Student: The target is a Rieske domain-containing protein from Chloroflexota.

Target sequence: MGKRVMIGNAADVPATGLKTFNAEGTPIVVARVGERYCAVVNKCPHLGLPIAGGKVENGVITCPFHNSRFDMCTGKNLDWVQGVVGVKLPEWSRRIIALGKEPTPIQSFNVTEEDGKLFVEV

Starting binder: GFREYIIRYIRRRARRGRNRRYYERLARVIEEFLEENDPSEEEQKFILRLFLYLDYIIRVYFQERERRRQ

The two are predicted to dock like this:
């Protein structure tokens, strides 16, 4: 059983898009996905760059730098290092820009809402 | 040649210490690619541009983050 940490108000999470909160010193990104909220750490597993500037569509966040895509509710990697800022790179070159790293999931967090407040399990 | 040039350049960067592991990974992956492939001149230029881009990201983002944390 994990520890529950209050991170902020549910009203601050837009109907579309994302909002960054802090969970005991860790920046996290939260989005509304259907009837619930999903969250991932604000740190792309590729190079550790912030992912909060990415777009969220249907619960999938796209890293703004190298366009890896992650399921926000599970952390599962859906696409790995596709390009640079939306411009796809040739397939043969992608391993170089990935620094040889294999596809890696992003850390996700269980989010609950109680009385307008959001909580994450850490 | 190109192989020797780019690998020497990357390894000079790696000797700095702060971001050494990123440059070592970059050198390794480029060496592996060049050992298994014979890139055209255009592909060699592209690899150089990727290196310059990654060098910029490593220098700007990681150094700036370290300073803010201290």

All structures and binding changes here are computational predictions, not measurements.

The first candidate is R21E/V29R/F46I. Binder R21 has no steady contact, V29 touches target R95, I96 and L99, and F46 meets target L89, P90, W92 and S93. Keep or toss?

Tutor: Toss; predicted binding is far worse, and the binder finds no reliable placement. Arginine at 29 may suit its largely nonpolar surroundings poorly, but the replacements can't be judged separately.

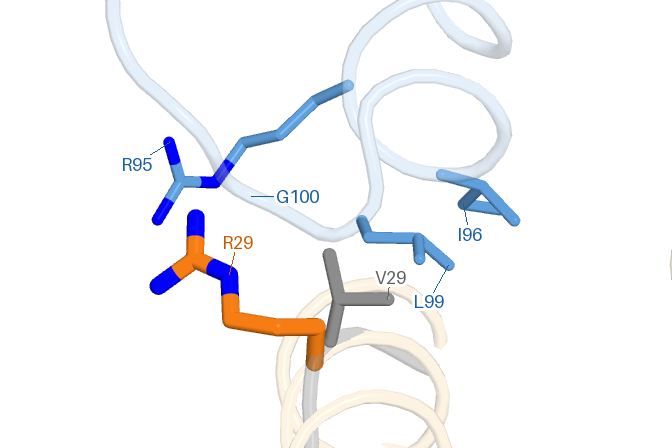
V29R overlaid on the earlier pose near target R95, I96 and L99, with the old side chain gray, the new orange and target residues blue. Throughout, dashed lines are the polar contacts of just the one model drawn; only those that persist from model to model count as bonds in the text.

Student: How would F46I/L50I/Y53D change the interaction? Along the helix from F46, L50 touches target I96, while Y53 hydrogen-bonds to target H66 and touches V84 and I97.

Tutor: It should strengthen it greatly, making this the best design so far. I46 retains target L89, P90 and W92; I50 reaches L89, S93, I96 and I97; D53 keeps the H66 bond and V84 contact. Binder L54 loses I97. Broader packing at 50 may help, though the gain belongs to the combination.

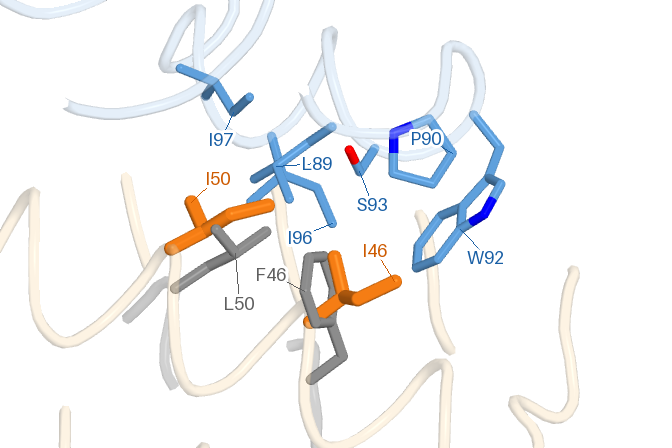
F46I/L50I among target L89, P90, W92, S93, I96 and I97.

Student: Binder L54 now rests against target L99. What's the verdict on L54R?

Tutor: Unfavourable, with far weaker predicted binding and no dependable pose. A charge is probably costly to bury against leucine.

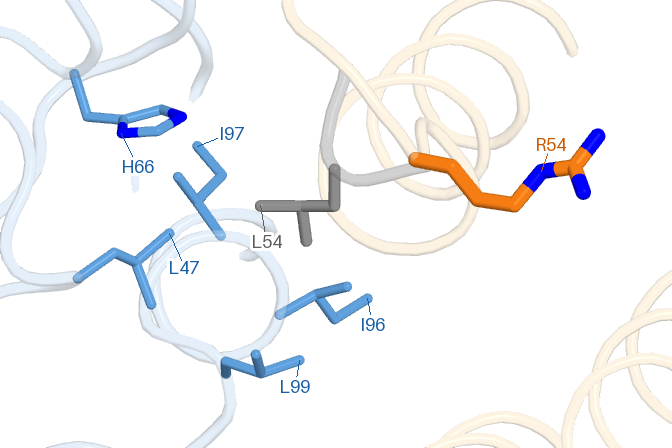
L54R overlaid on the earlier pose near target H66, I97 and L99.

Student: How's binding affected by I50L, restoring leucine where isoleucine meets target L89, S93, I96 and I97?

Tutor: Very negatively, in the prediction, so I50 stays. Leucine touches the same residues, so contacts alone don't explain it. Isoleucine branches nearer the backbone and may fit more snugly.

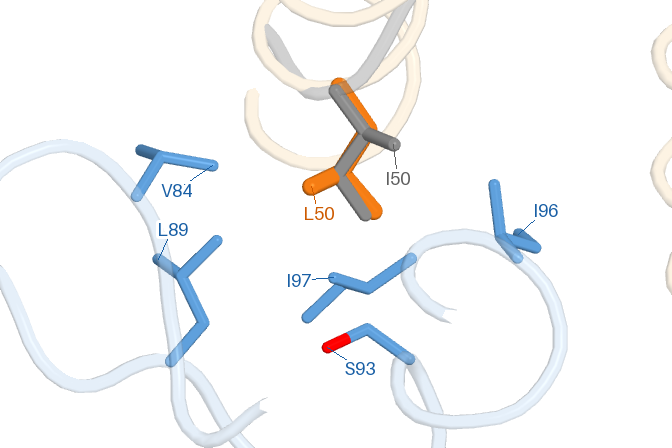
I50L beside target L89, S93, I96 and I97.

Student: Binder R49 touches target V84. With R49L, would the complex be more or less stable?

Tutor: More stable, as modelled, and R49L carries forward. Leucine also touches V84, and is presumably a better partner for nonpolar valine than charged arginine is.

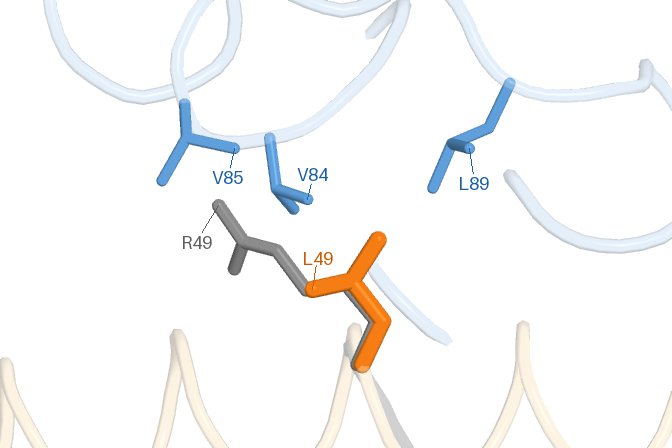
R49L near target V84, V85 and L89.

Student: Binder F33 lies against target W92 and I96. F33V: keep or toss?

Tutor: Toss; computed binding worsens sharply. Valine keeps both partners but probably covers them less fully. Elsewhere, binder V29 loses target L99, while binder E36 gains a salt bridge to R95 and I47 reaches I96.

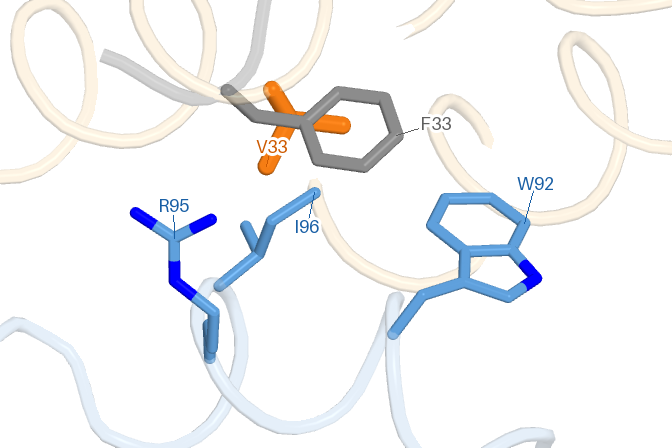
F33V beside target W92, R95 and I96.

Student: How would E4R/I7L/D38E change the interaction? None of these binder positions steadily touches the target.

Tutor: It likely wouldn't, by the prediction, and the candidate is set aside. The new residues, in the first helix and a loop, also stay off the interface.

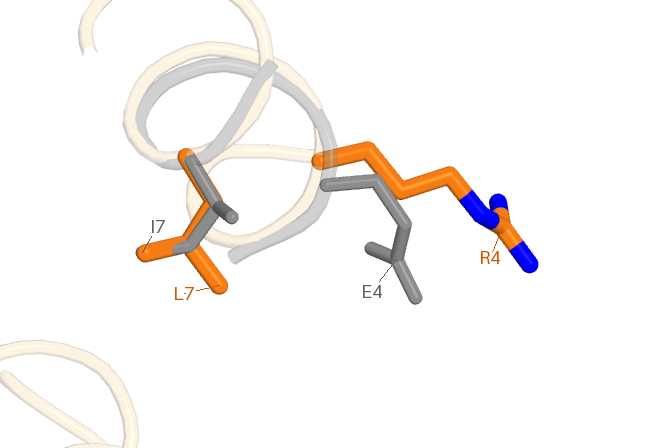
E4R/I7L, with no target residue close enough to draw.

Student: What's the verdict on R25Y/I30L/F33E? Binder R25 touches target L99, I30 touches I96, and F33 covers W92 and I96.

Tutor: Unfavourable, with weaker expected binding. Y25 hydrogen-bonds to target L99's backbone and touches G100, L30 keeps I96, and E33 forms a salt bridge with R95 but leaves W92. Losing the aromatic contact may outweigh the new polar bonds, though no replacement is isolated.

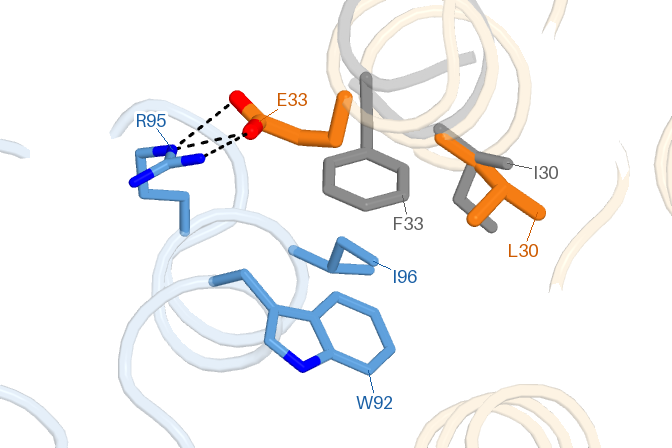
I30L/F33E near target W92, R95 and I96.

Student: How's binding affected by L26F/I50N/R65L? Binder L26 touches target L99, I50 sits among L89, S93, I96 and I97, and R65 hydrogen-bonds to target G48's backbone.

Tutor: Negatively, by a large predicted margin. F26 adds target I96, but N50 trades its packing for a hydrogen bond to S93's backbone, L65 has no steady contact, and binder I46 loses L89. A polar side chain at 50 is one plausible cause.

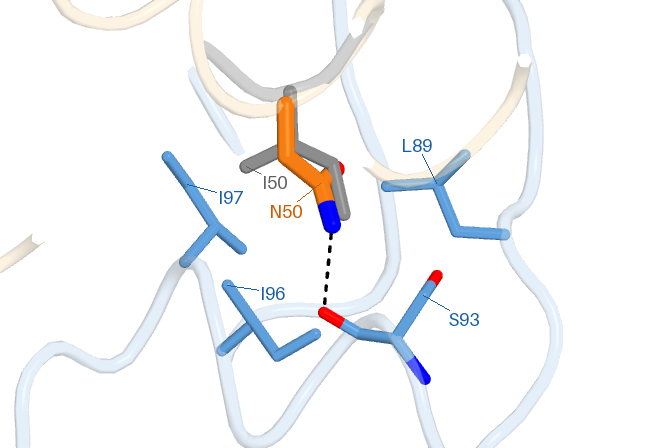
I50N among target L89, S93, I96 and I97.

Student: Binder R18 sits in a loop without steady target contact. Would R18L make the complex more or less stable?

Tutor: About equally stable, as computed. Leucine finds no lasting partner either, and R18 stays.

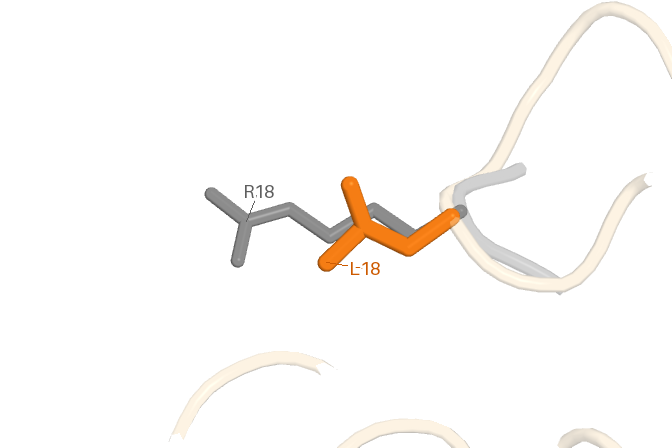
R18L, with no target residue near enough to show.

Student: Its neighbour G17 also lacks steady contact. G17S: keep or toss?

Tutor: Keep; predicted binding improves, so S17 joins the best design so far. Contacts don't explain it, since serine doesn't engage the target either. It might make the loop less flexible.

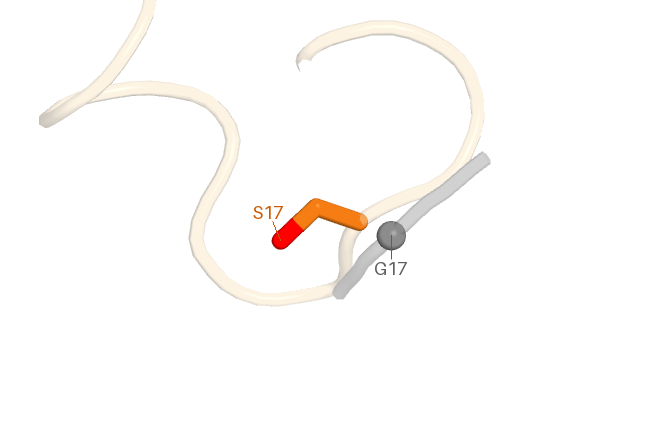
G17S, with no target residue within drawing range.

Student: Binder I47 leans on target W92. How would I47T change the interaction?

Tutor: It's expected to weaken it. Threonine only grazes W92, and binder F33 shifts from W92 to R95. Binder Y22 also loses target L99, and E32 its salt bridge with R95. The smaller, polar side chain probably supports the tryptophan less well.

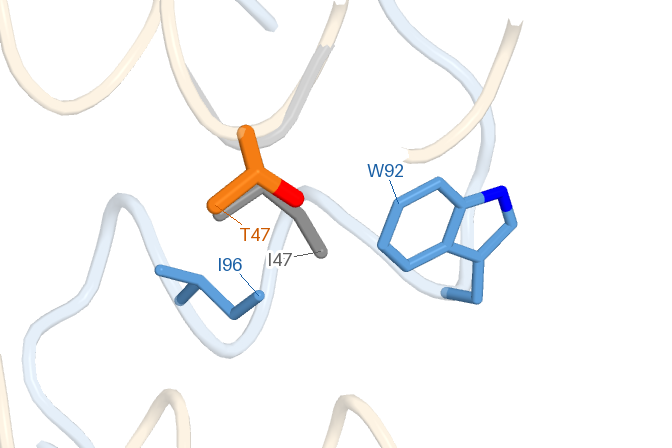
I47T beside target W92 and I96.

Student: What's the verdict on Y61M/F62A/Q63E? Binder Y61 touches target L49 and F65, F62 touches target L49, and Q63 has no steady partner.

Tutor: Neutral; modelled binding is about the same, so none is adopted. M61 just brushes target L47 and L49, A62 and E63 lack steady contacts, and binder L54 gains target I97. The rings at this end seem dispensable.

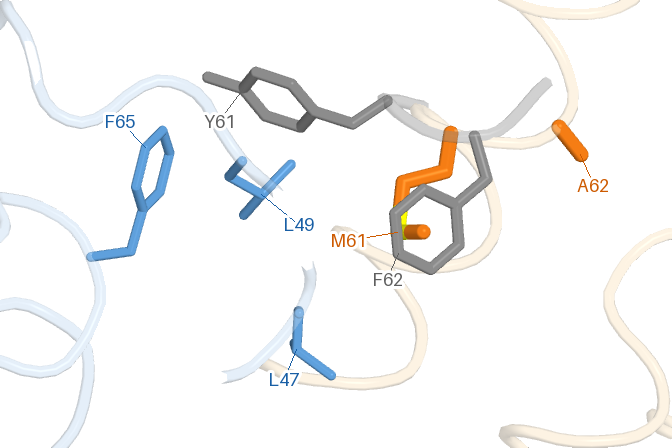
Y61M/F62A near target L47, L49 and F65.

Student: Binder V29 now touches target I96 and L99. How's binding affected by V29A?

Tutor: Negatively, in the model. Alanine reaches only I96, while binder Y22 loses target L47 and L99, and F33 loses I96. Valine's bulk may help seat the whole second helix.

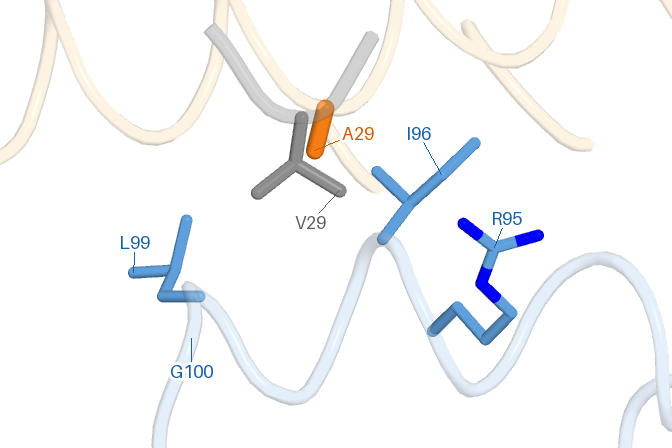
V29A beside target R95, I96, L99 and G100.

Student: If I50Y went into the binder, where isoleucine meets target L89, S93, I96 and I97, would the complex be more or less stable?

Tutor: Less stable, by prediction. Tyrosine keeps those partners, adding target V84 and a hydrogen bond to S93, and binder L26 gains I96. But binder E32, L49 and L54 lose target R95, V84 and L99, respectively. The ring may push its neighbours away.

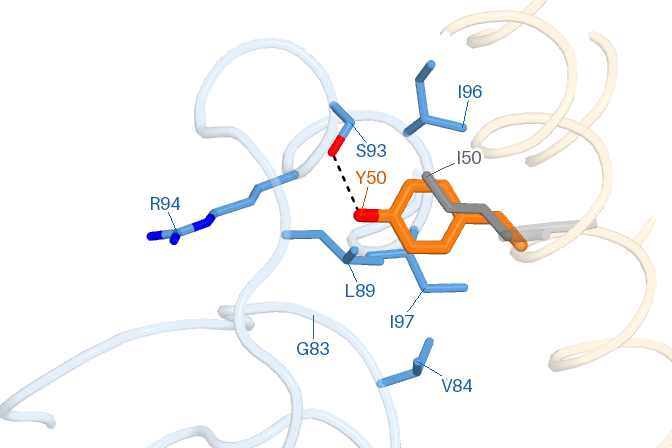
I50Y among target V84, L89, S93, I96 and I97.

Student: Binder L49 touches target V84. L49M: keep or toss?

Tutor: Either; computed binding is essentially unaffected, and leucine stays. Methionine reaches target L89 as well as V84, but either nonpolar chain seems sufficient.

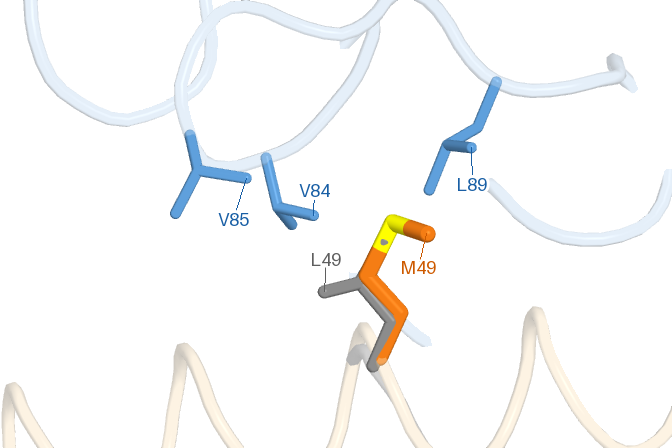
L49M near target V84, V85 and L89.

Student: Binder E43 lies against target W92. How would E43F change the interaction?

Tutor: It's predicted to weaken it. Phenylalanine still meets W92, but binder Y22 loses target L99 and I50 loses S93. The rigid ring may shift how the binder sits.

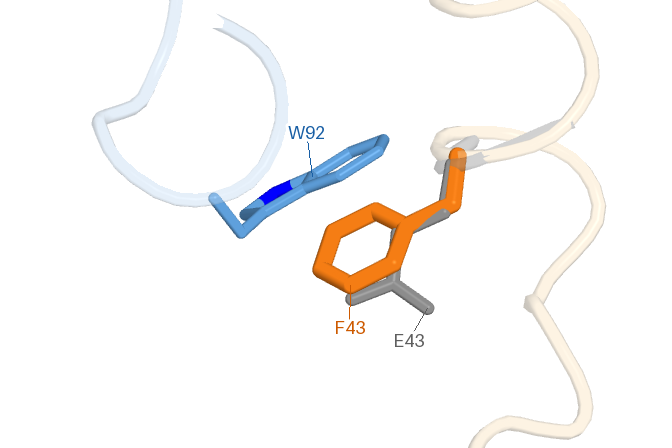
E43F beside target W92.

Student: What's the verdict on Y61W, where the binder's tyrosine touches target L49 and F65?

Tutor: Neutral in the prediction, so Y61 remains. Tryptophan keeps both and adds target P50, again suggesting a tolerant position.

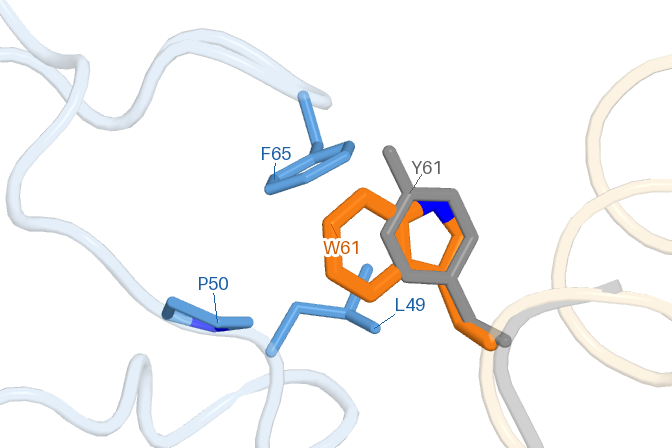
Y61W near target L49, P50 and F65.

Student: Binder L26 touches target L99. How's binding affected by L26W?

Tutor: Negatively, as modelled. Tryptophan keeps L99, touches target I96 and hydrogen-bonds to its backbone, but binder Y22 loses L99 and I50 loses S93. Its bulk probably disturbs the surrounding fit.

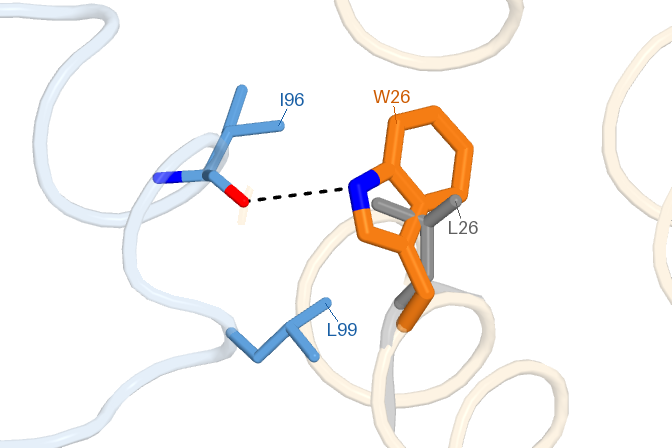
L26W beside target I96 and L99.

Student: Which design is best overall?

Tutor: The one carrying G17S/F46I/R49L/L50I/Y53D. Its predicted binding is far better than the starting design's, and its interface is modelled with confidence.

Final sequence: GFREYIIRYIRRRARRSRNRRYYERLARVIEEFLEENDPSEEEQKIILLIFLDLDYIIRVYFQERERRRQ

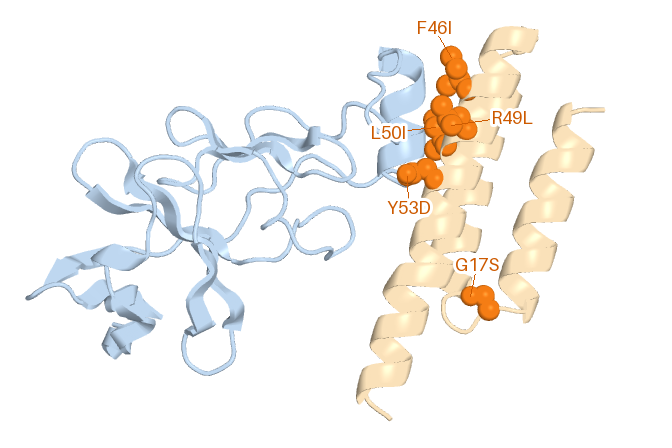
The final complex, with the target pale blue, the binder pale orange and side chains that differ from the start as orange spheres.

Student: What does this target want from a binder?

Tutor: The predictions favour closely fitting nonpolar side chains against target L89, W92, I96, I97 and L99. On the binder's third helix, that means isoleucine at 50, where even leucine does far worse, supported by I47 and L54, with leucine or methionine at 49 facing target V84. On the second helix, they favour aromatic F33 and modestly sized V29 and L26.

Binder I46 adds packing, D53 hydrogen-bonds to target H66, and E32 pairs with target R95, though no candidate isolates their value. Serine is preferred to glycine at binder position 17, while 61 to 63 appear tolerant.

The predictions argue against arginine at 54, smaller side chains at 29, 33 or 47, and bulky rings at 26, 43 or 50. New hydrogen bonds or salt bridges don't appear to repay the loss of good nonpolar packing.